Side-chain changes in a minibinder against a ParB N-terminal domain-containing protein

The target is a ParB N-terminal domain-containing protein from Actinomycetes, possibly a single domain of the full protein.

Target sequence: MTTNPLGLPLIDDVAGYAPRHEVTDPDKADDLAKDMAARGWQGAPLVVHRDYVQALTGVHRLAAAEEAEIAVPGVDVEELLAACDIDLWERRDSDLADLDLDEVLETLLAELPADVQTAYGIDLR

The starting design is a helical minibinder of 85 residues: SEERIINKFAEGIRPRLERELGDKGEEVYRVMIRLFRRMLREAFEELGGGSLSRRERLRVISRVKREFLKIVHEVIDRIKEEERQ

The two are predicted to dock like this:
């Protein structure tokens, strides 16, 4: 079951989006793939940047879902930030103008309330 | 199902190219997708051709997608730079 506590518009399937990095724990990805084959998608949608076709969270969940051949629900990072009163492009054009976009996104995701970060699987470590 | 993943990614790239590059967007999209598929073919051949497992192939696709996005950004920037001159 997909959780979505802020009620953000869901993107039906973001399988195929590019992850930020490669899988670092192949056993975790394999276990997730087996669980997904049995139960479908569970938990929060992936946070993505739709215009950039990039998945910002869930590297292992994305890999697992692609292997299990199930649809991957997503929410757009601009919508998530906006729901928490953060305007990505305004910030990028003002106080974060010296950062590249990846750094801007990491900074702004870290500014989200901690319970929102947990609810959407945002783990910047 | 690898083809579904590849097509989903490619379809996601088109709107950005059209928005950023206007009437050049469709032509650039076609060229860029041919490059992407060539990059995939070369990566598969370099790493063992038909001997890769499905999981290994998905990992290669994932890596090539990340590499390709950097090229997309560079191409957009270069074309916009040329238009300003």
């Amino acid at each position: 079951m997909t959780t979505n506590p802020l009620g953000l518009p869901l993107i039906d399937d973001v399988a195929g989006y590019a992850p930020r990095h490669e899988v670092t724990d192949p056993d975790k990805a394999d276990d997730l793939a087996k669980d997904m084959a049995a139960r479908g998608w569970q938990g929060a949608p992936l946070v993505v940047h739709r215009d950039y076709v990039q998945a910002l969270t869930g590297v292992h969940r994305l890999a697992a879902a692609e292997e299990a051949e199930i649809a991957v629900p997503g929410v757009d990072v601009e919508e998530l930030l906006a729901a928490c009163d953060i305007d990505l492009w305004e910030r990028r054009d003002s106080d974060l103008a010296d950062l590249d976009l990846d750094e801007v996104l990491e900074t702004l995701l870290a500014e989200l309330p901690a319970d929102v970060q947990t609810a959407y699987g945002i783990d910047l470590r | 199902s690898e083809e579904r993943i590849i097509n989903k990614f490619a379809e996601g790239i088109r709107p950005r190219l059209e928005r950023e590059l206007g009437d050049k967007g469709e032509e650039v999209y076609r060229v860029m997708i041919r490059l992407f598929r060539r990059m995939l073919r070369e990566a598969f051949e370099e790493l063992g051709g038909g001997s890769l497992s499905r999981r290994e192939r998905l990992r290669v696709i994932s890596r090539v997608k990340r590499e390709f996005l950097k090229i997309v950004h560079e191409v957009i920037d270069r074309i916009k730079e040329e238009e300003r001159q």

The site centers on a target loop running from D13 to V23, with Y52, V53 and the acidic D30, D51, E66, E67 and E69 nearby. The binder meets it mainly through helices 1 and 3. All structures and outcomes here are computed predictions, not laboratory measurements.

Trial 1. Per the model, binding after P to Q at position 15 and R to L at position 59 moves upward relative to the starting design. Position 15, in helix 1, has no steady target contact either way. In helix 3, leucine keeps arginine's contact with target V23, plausibly a better hydrophobic match, though neither mutation is tested alone. Both are carried forward.

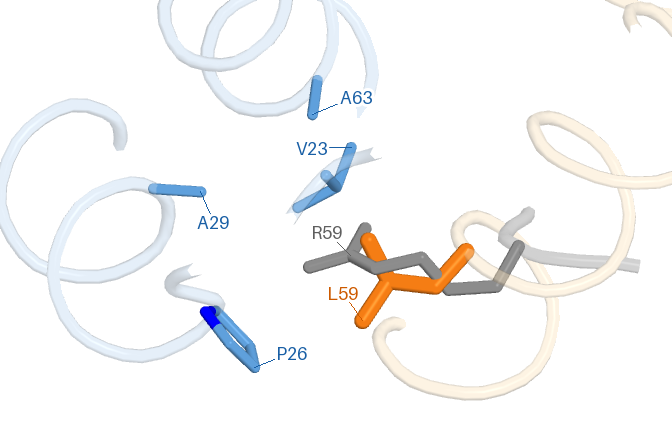
R to L at position 59 near target V23, P26, A29 and A63, with the old side chain gray, the new one orange and target residues blue. These views use one predicted model apiece and draw its polar contacts as dashes; the discussion ignores those that don't recur across predictions.

Trial 2. When I to H at position 5 and R to F at position 55 enter the running best, predicted binding declines sharply. In helix 1, histidine keeps target E66 but loses A15. In helix 3, phenylalanine lies against target P26, A29, A63 and E67, but gives up arginine's D30 contact and hydrogen bond to the P26 backbone. Removing positive charge beside acidic residues may contribute. Both are discarded.

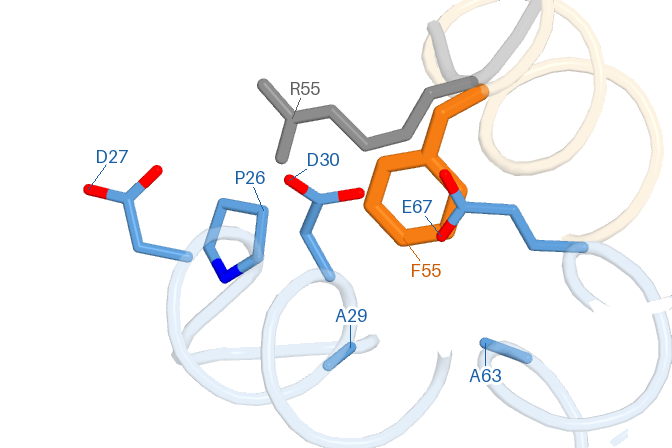
R to F at position 55, with target P26, D27, D30 and E67.

Trial 3. I'd call S to K at position 1 a predicted loser against the running best. At the binder's N terminus, a backbone hydrogen bond to target E69 gives way to a salt bridge, and binder I5 loses target A15. An exposed salt bridge may not repay those losses. Serine stays.

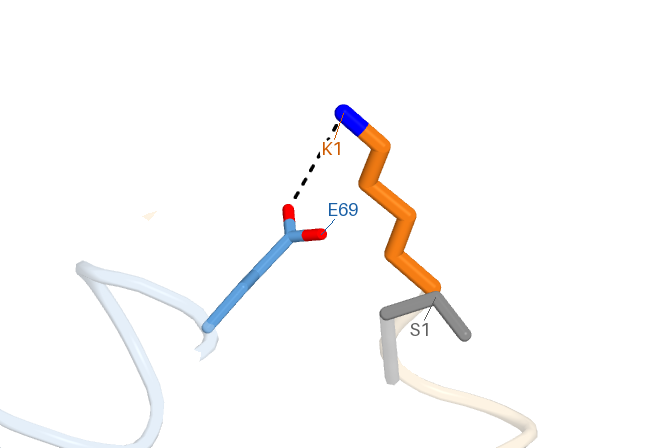
S to K at position 1, with target E69.

Trial 4. Modelled binding after I to V at position 5 and F to Y at position 9 falls far below the running best. Both sit in helix 1. The shorter valine keeps target E66 but loses A15, while tyrosine keeps A18 and V53 and adds G16. Looser packing or a poorly accommodated hydroxyl could be responsible. Neither is kept.

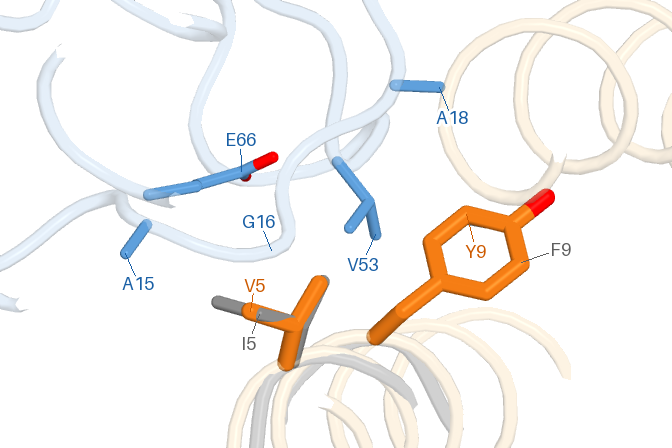
I to V at position 5 and F to Y at position 9, with target A15, G16, A18, V53 and E66.

Trial 5. When R to K at position 55 is introduced into the running best, predicted binding holds steady. Lysine loses the hydrogen bond to the target's P26 backbone, but still rests against D30 and E67 and forms a salt bridge with D30. Either long, positive side chain appears to suit this acidic patch. Arginine stays.

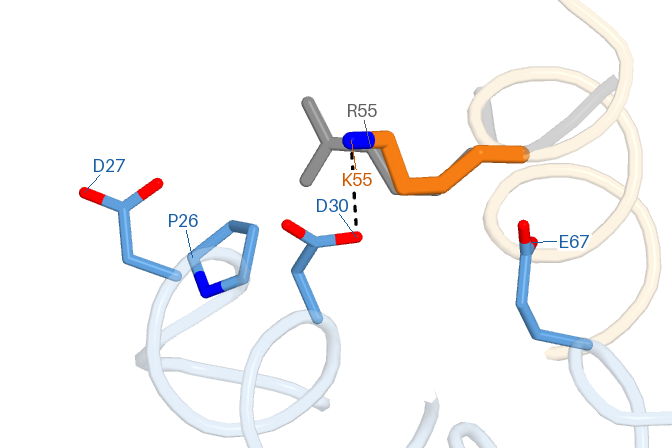
R to K at position 55, with target P26, D27, D30 and E67.

Trial 6. I'd call F to L at position 9 with R to L at position 54 a heavy loser in predicted binding. Previously, F9 covered target A18 and V53, while R54, in helix 3, bonded to the target's E67 backbone and paired with E69. The variant cannot be placed reliably, so its contacts are unknown and the losses cannot be separated. Both are dropped.

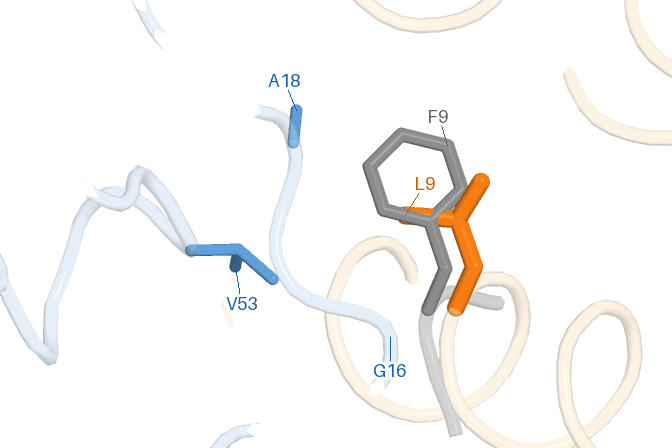
F to L at position 9, with the variant laid onto the earlier pose beside target G16, A18 and V53.

Trial 7. Per the model, binding after K to R at position 65 rises above the running best. Both versions of this helix 3 residue hydrogen-bond to the target's G16 and Y17 backbone, contact G16 and A18, and form a salt bridge with E66. These unchanged partners do not explain the gain, though arginine's broader guanidinium group may engage them better. Elsewhere, binder R55 settles against target P26, and binder R19 loses its salt bridge with target D51. R65 is carried forward.

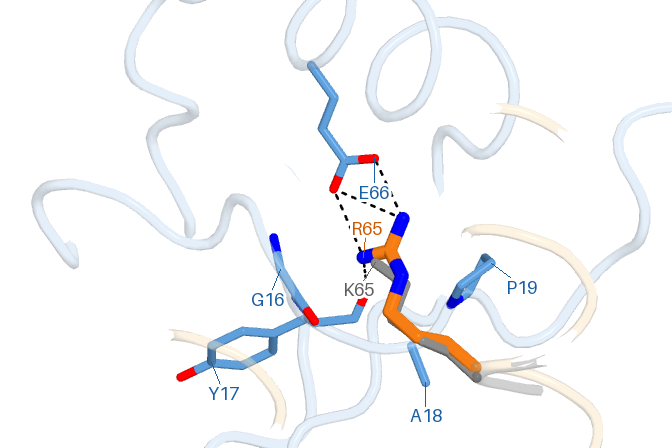
K to R at position 65, with target G16, Y17, A18, P19 and E66.

Trial 8. When E to K at position 67 is introduced into the running best, computed binding is essentially unchanged. Neither side chain at this binder helix 3 position steadily touches the target, which probably explains why reversing the charge matters little. Glutamate stays.

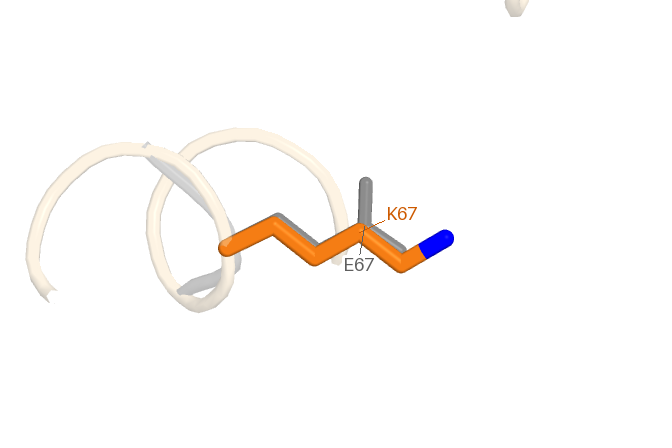
E to K at position 67, with no target residue close enough to draw.

Trial 9. I'd call S to T at position 53 with I to V at position 76 neutral for predicted binding. These conservative mutations, in a binder loop and helix 3 respectively, make no lasting target contact before or after. Neither is adopted.

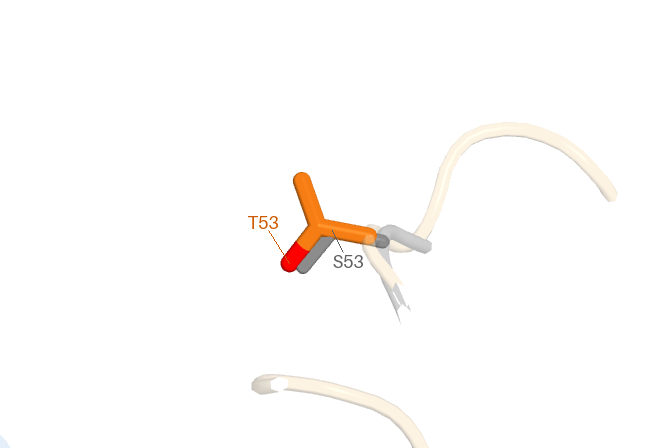
S to T at position 53, with no target residue close enough to draw.

Trial 10. Modelled binding after K to R at position 8 stays about level with the running best. In helix 1, lysine forms a salt bridge with target D13 and touches A15, whereas arginine leans on D13 and hydrogen-bonds to the backbone of both. The exchange appears roughly even, and lysine stays.

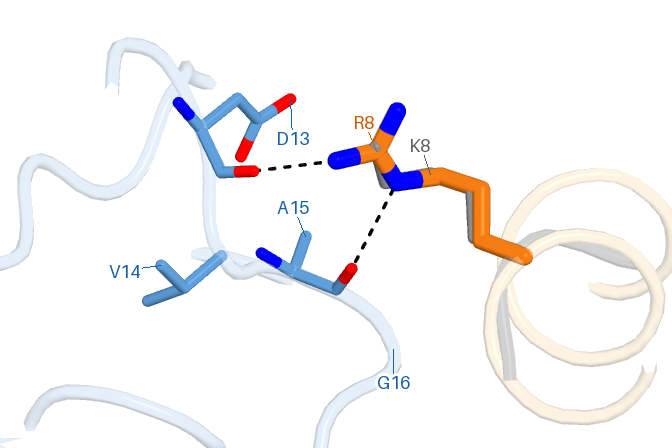
K to R at position 8, with target D13, V14, A15 and G16.

Trial 11. When I to Y at position 13 enters the running best, predicted binding declines steeply. Isoleucine, in helix 1, sits against target V53. Tyrosine only grazes it, and binder F9 loses V53 too. The larger, more polar ring probably disrupts a snug hydrophobic cluster. Isoleucine stays.

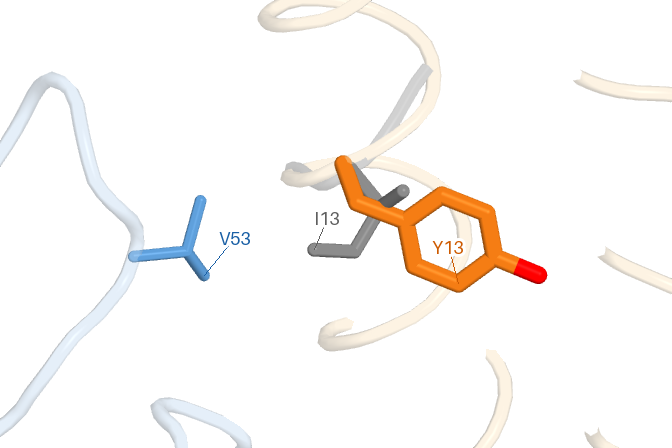
I to Y at position 13, with target V53.

Trial 12. I'd call R to S at position 55 with R to Q at position 65 a major loser in predicted binding. Serine forfeits the hydrogen bond to target P26 and the salt bridges to D27 and D30. Glutamine retains the target's G16 backbone and A18, but loses the Y17 hydrogen bond and E66 salt bridge. Binder F9 and L69 also leave target A18. Lost charge and reach are likely causes, and both mutations are discarded.

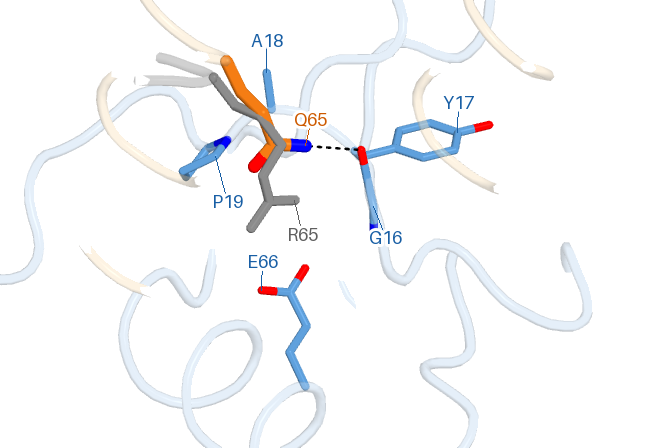
R to Q at position 65, with target G16, Y17, A18, P19 and E66.

Trial 13. Per the model, binding after I to N at position 5 and K to R at position 8 drops far below the running best. The binder adopts a different pose. N5 leaves target E66 for the G16 backbone and V53, while R8 leaves target D13 and approaches the like-charged R50. Since R8 alone is neutral, the evidence points to the polar asparagine, alone or in combination. Neither is kept.

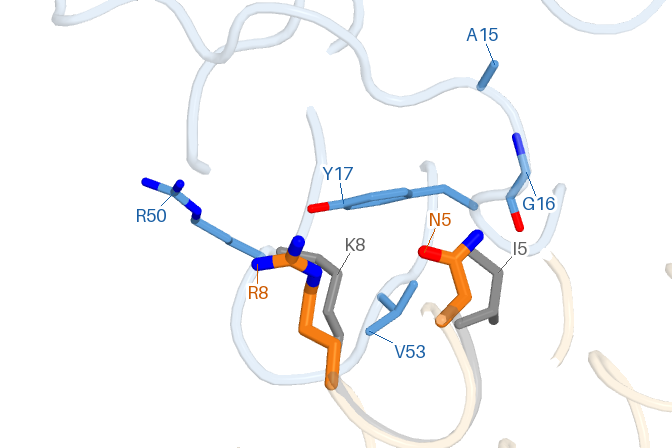
I to N at position 5 and K to R at position 8, with the old binder laid onto the new pose beside target G16, R50 and V53.

Trial 14. When L to G at position 58 and L to A at position 59 enter the running best, expected binding declines greatly. These helix 3 positions lose target E67 and V23 respectively, and binder F9 loses target A18. The small replacements probably leave a gap, and glycine may also weaken the helix. Both leucines stay.

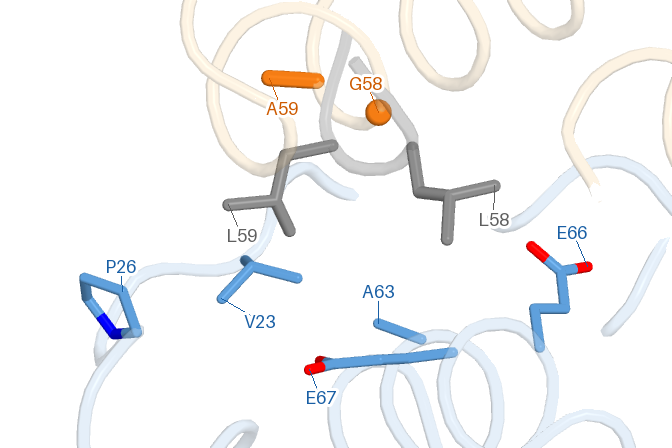
L to G at position 58 and L to A at position 59, with target V23, P26, A63, E66 and E67.

Trial 15. I'd call I to D at position 5 with R to S at position 16 a severe loser in predicted binding. In helix 1, I5 had rested on target E66 and R16 on target Y52. No dependable placement emerges for the variant. Aspartate could repel E66 and serine may be too short for Y52, but both explanations are inferences. Both mutations are dropped.

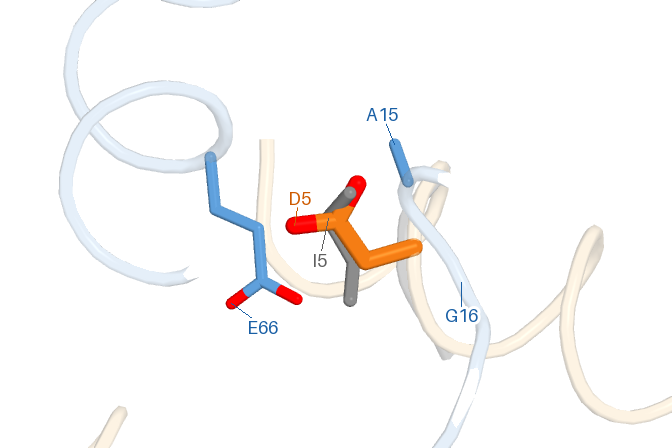
I to D at position 5, with target A15, G16 and E66.

Trial 16. Modelled binding after R to Y at position 66 and H to N at position 73 moves above the running best. In helix 3, tyrosine covers target P19 through E22 as arginine did, while asparagine gives up a marginal contact with target Y52. Binder K8 gains hydrogen bonds to the target's D13 and A15 backbone, and binder R63 reaches target E22. A flat ring may fit this loop better, although neither mutation is isolated. Both are carried forward.

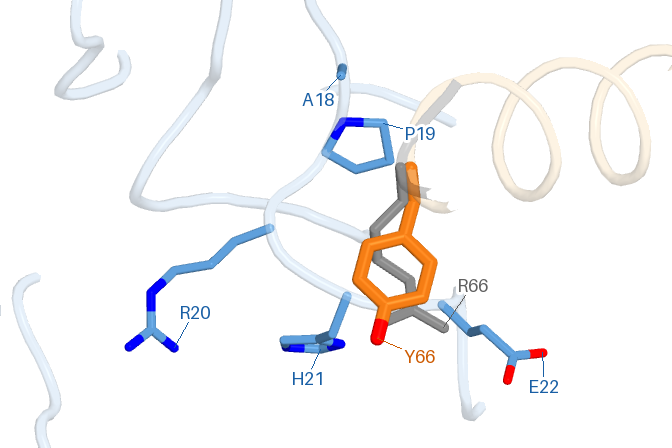
R to Y at position 66, with target A18, P19, R20, H21 and E22.

The best design overall carries Q15, L59, R65, Y66 and N73. It is predicted to bind far better than the starting design, with a confidently modelled interface.

Final sequence: SEERIINKFAEGIRQRLERELGDKGEEVYRVMIRLFRRMLREAFEELGGGSLSRRERLLVISRVRYEFLKIVNEVIDRIKEEERQ

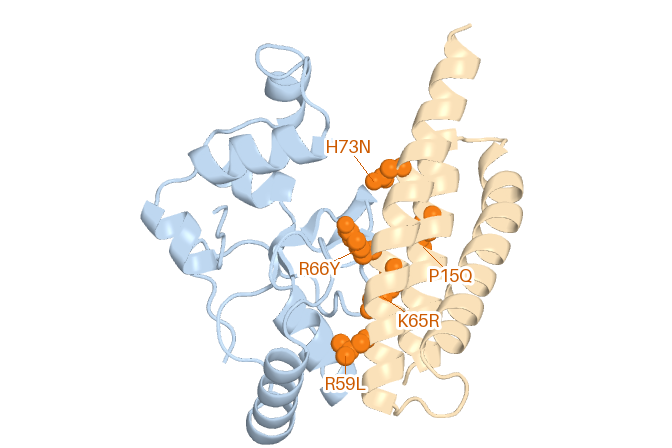
The final complex, with the target pale blue, the binder pale orange and side chains that differ from the start as orange spheres.

The predictions favor hydrophobic packing bordered by long, positive side chains. In binder helix 1, they favor I5 against target E66, and F9 and I13 around target V53, with lysine or arginine at position 8 beside target D13. In helix 3, they favor R54 at target E69, arginine or lysine at position 55 near target D30, and R65 linking the target's G16 and Y17 backbone to E66. Binder L58, L59 and Y66 cover target E67, V23 and the P19 to E22 loop respectively.

The predictions disfavor tyrosine at binder position 13, lysine at position 1, replacing I5 or F9, shrinking the leucines at 58 and 59, and removing positive charge at 54, 55 or 65. Apart from positions 1 and 13, these cautions rest on paired mutations, so individual contributions remain uncertain.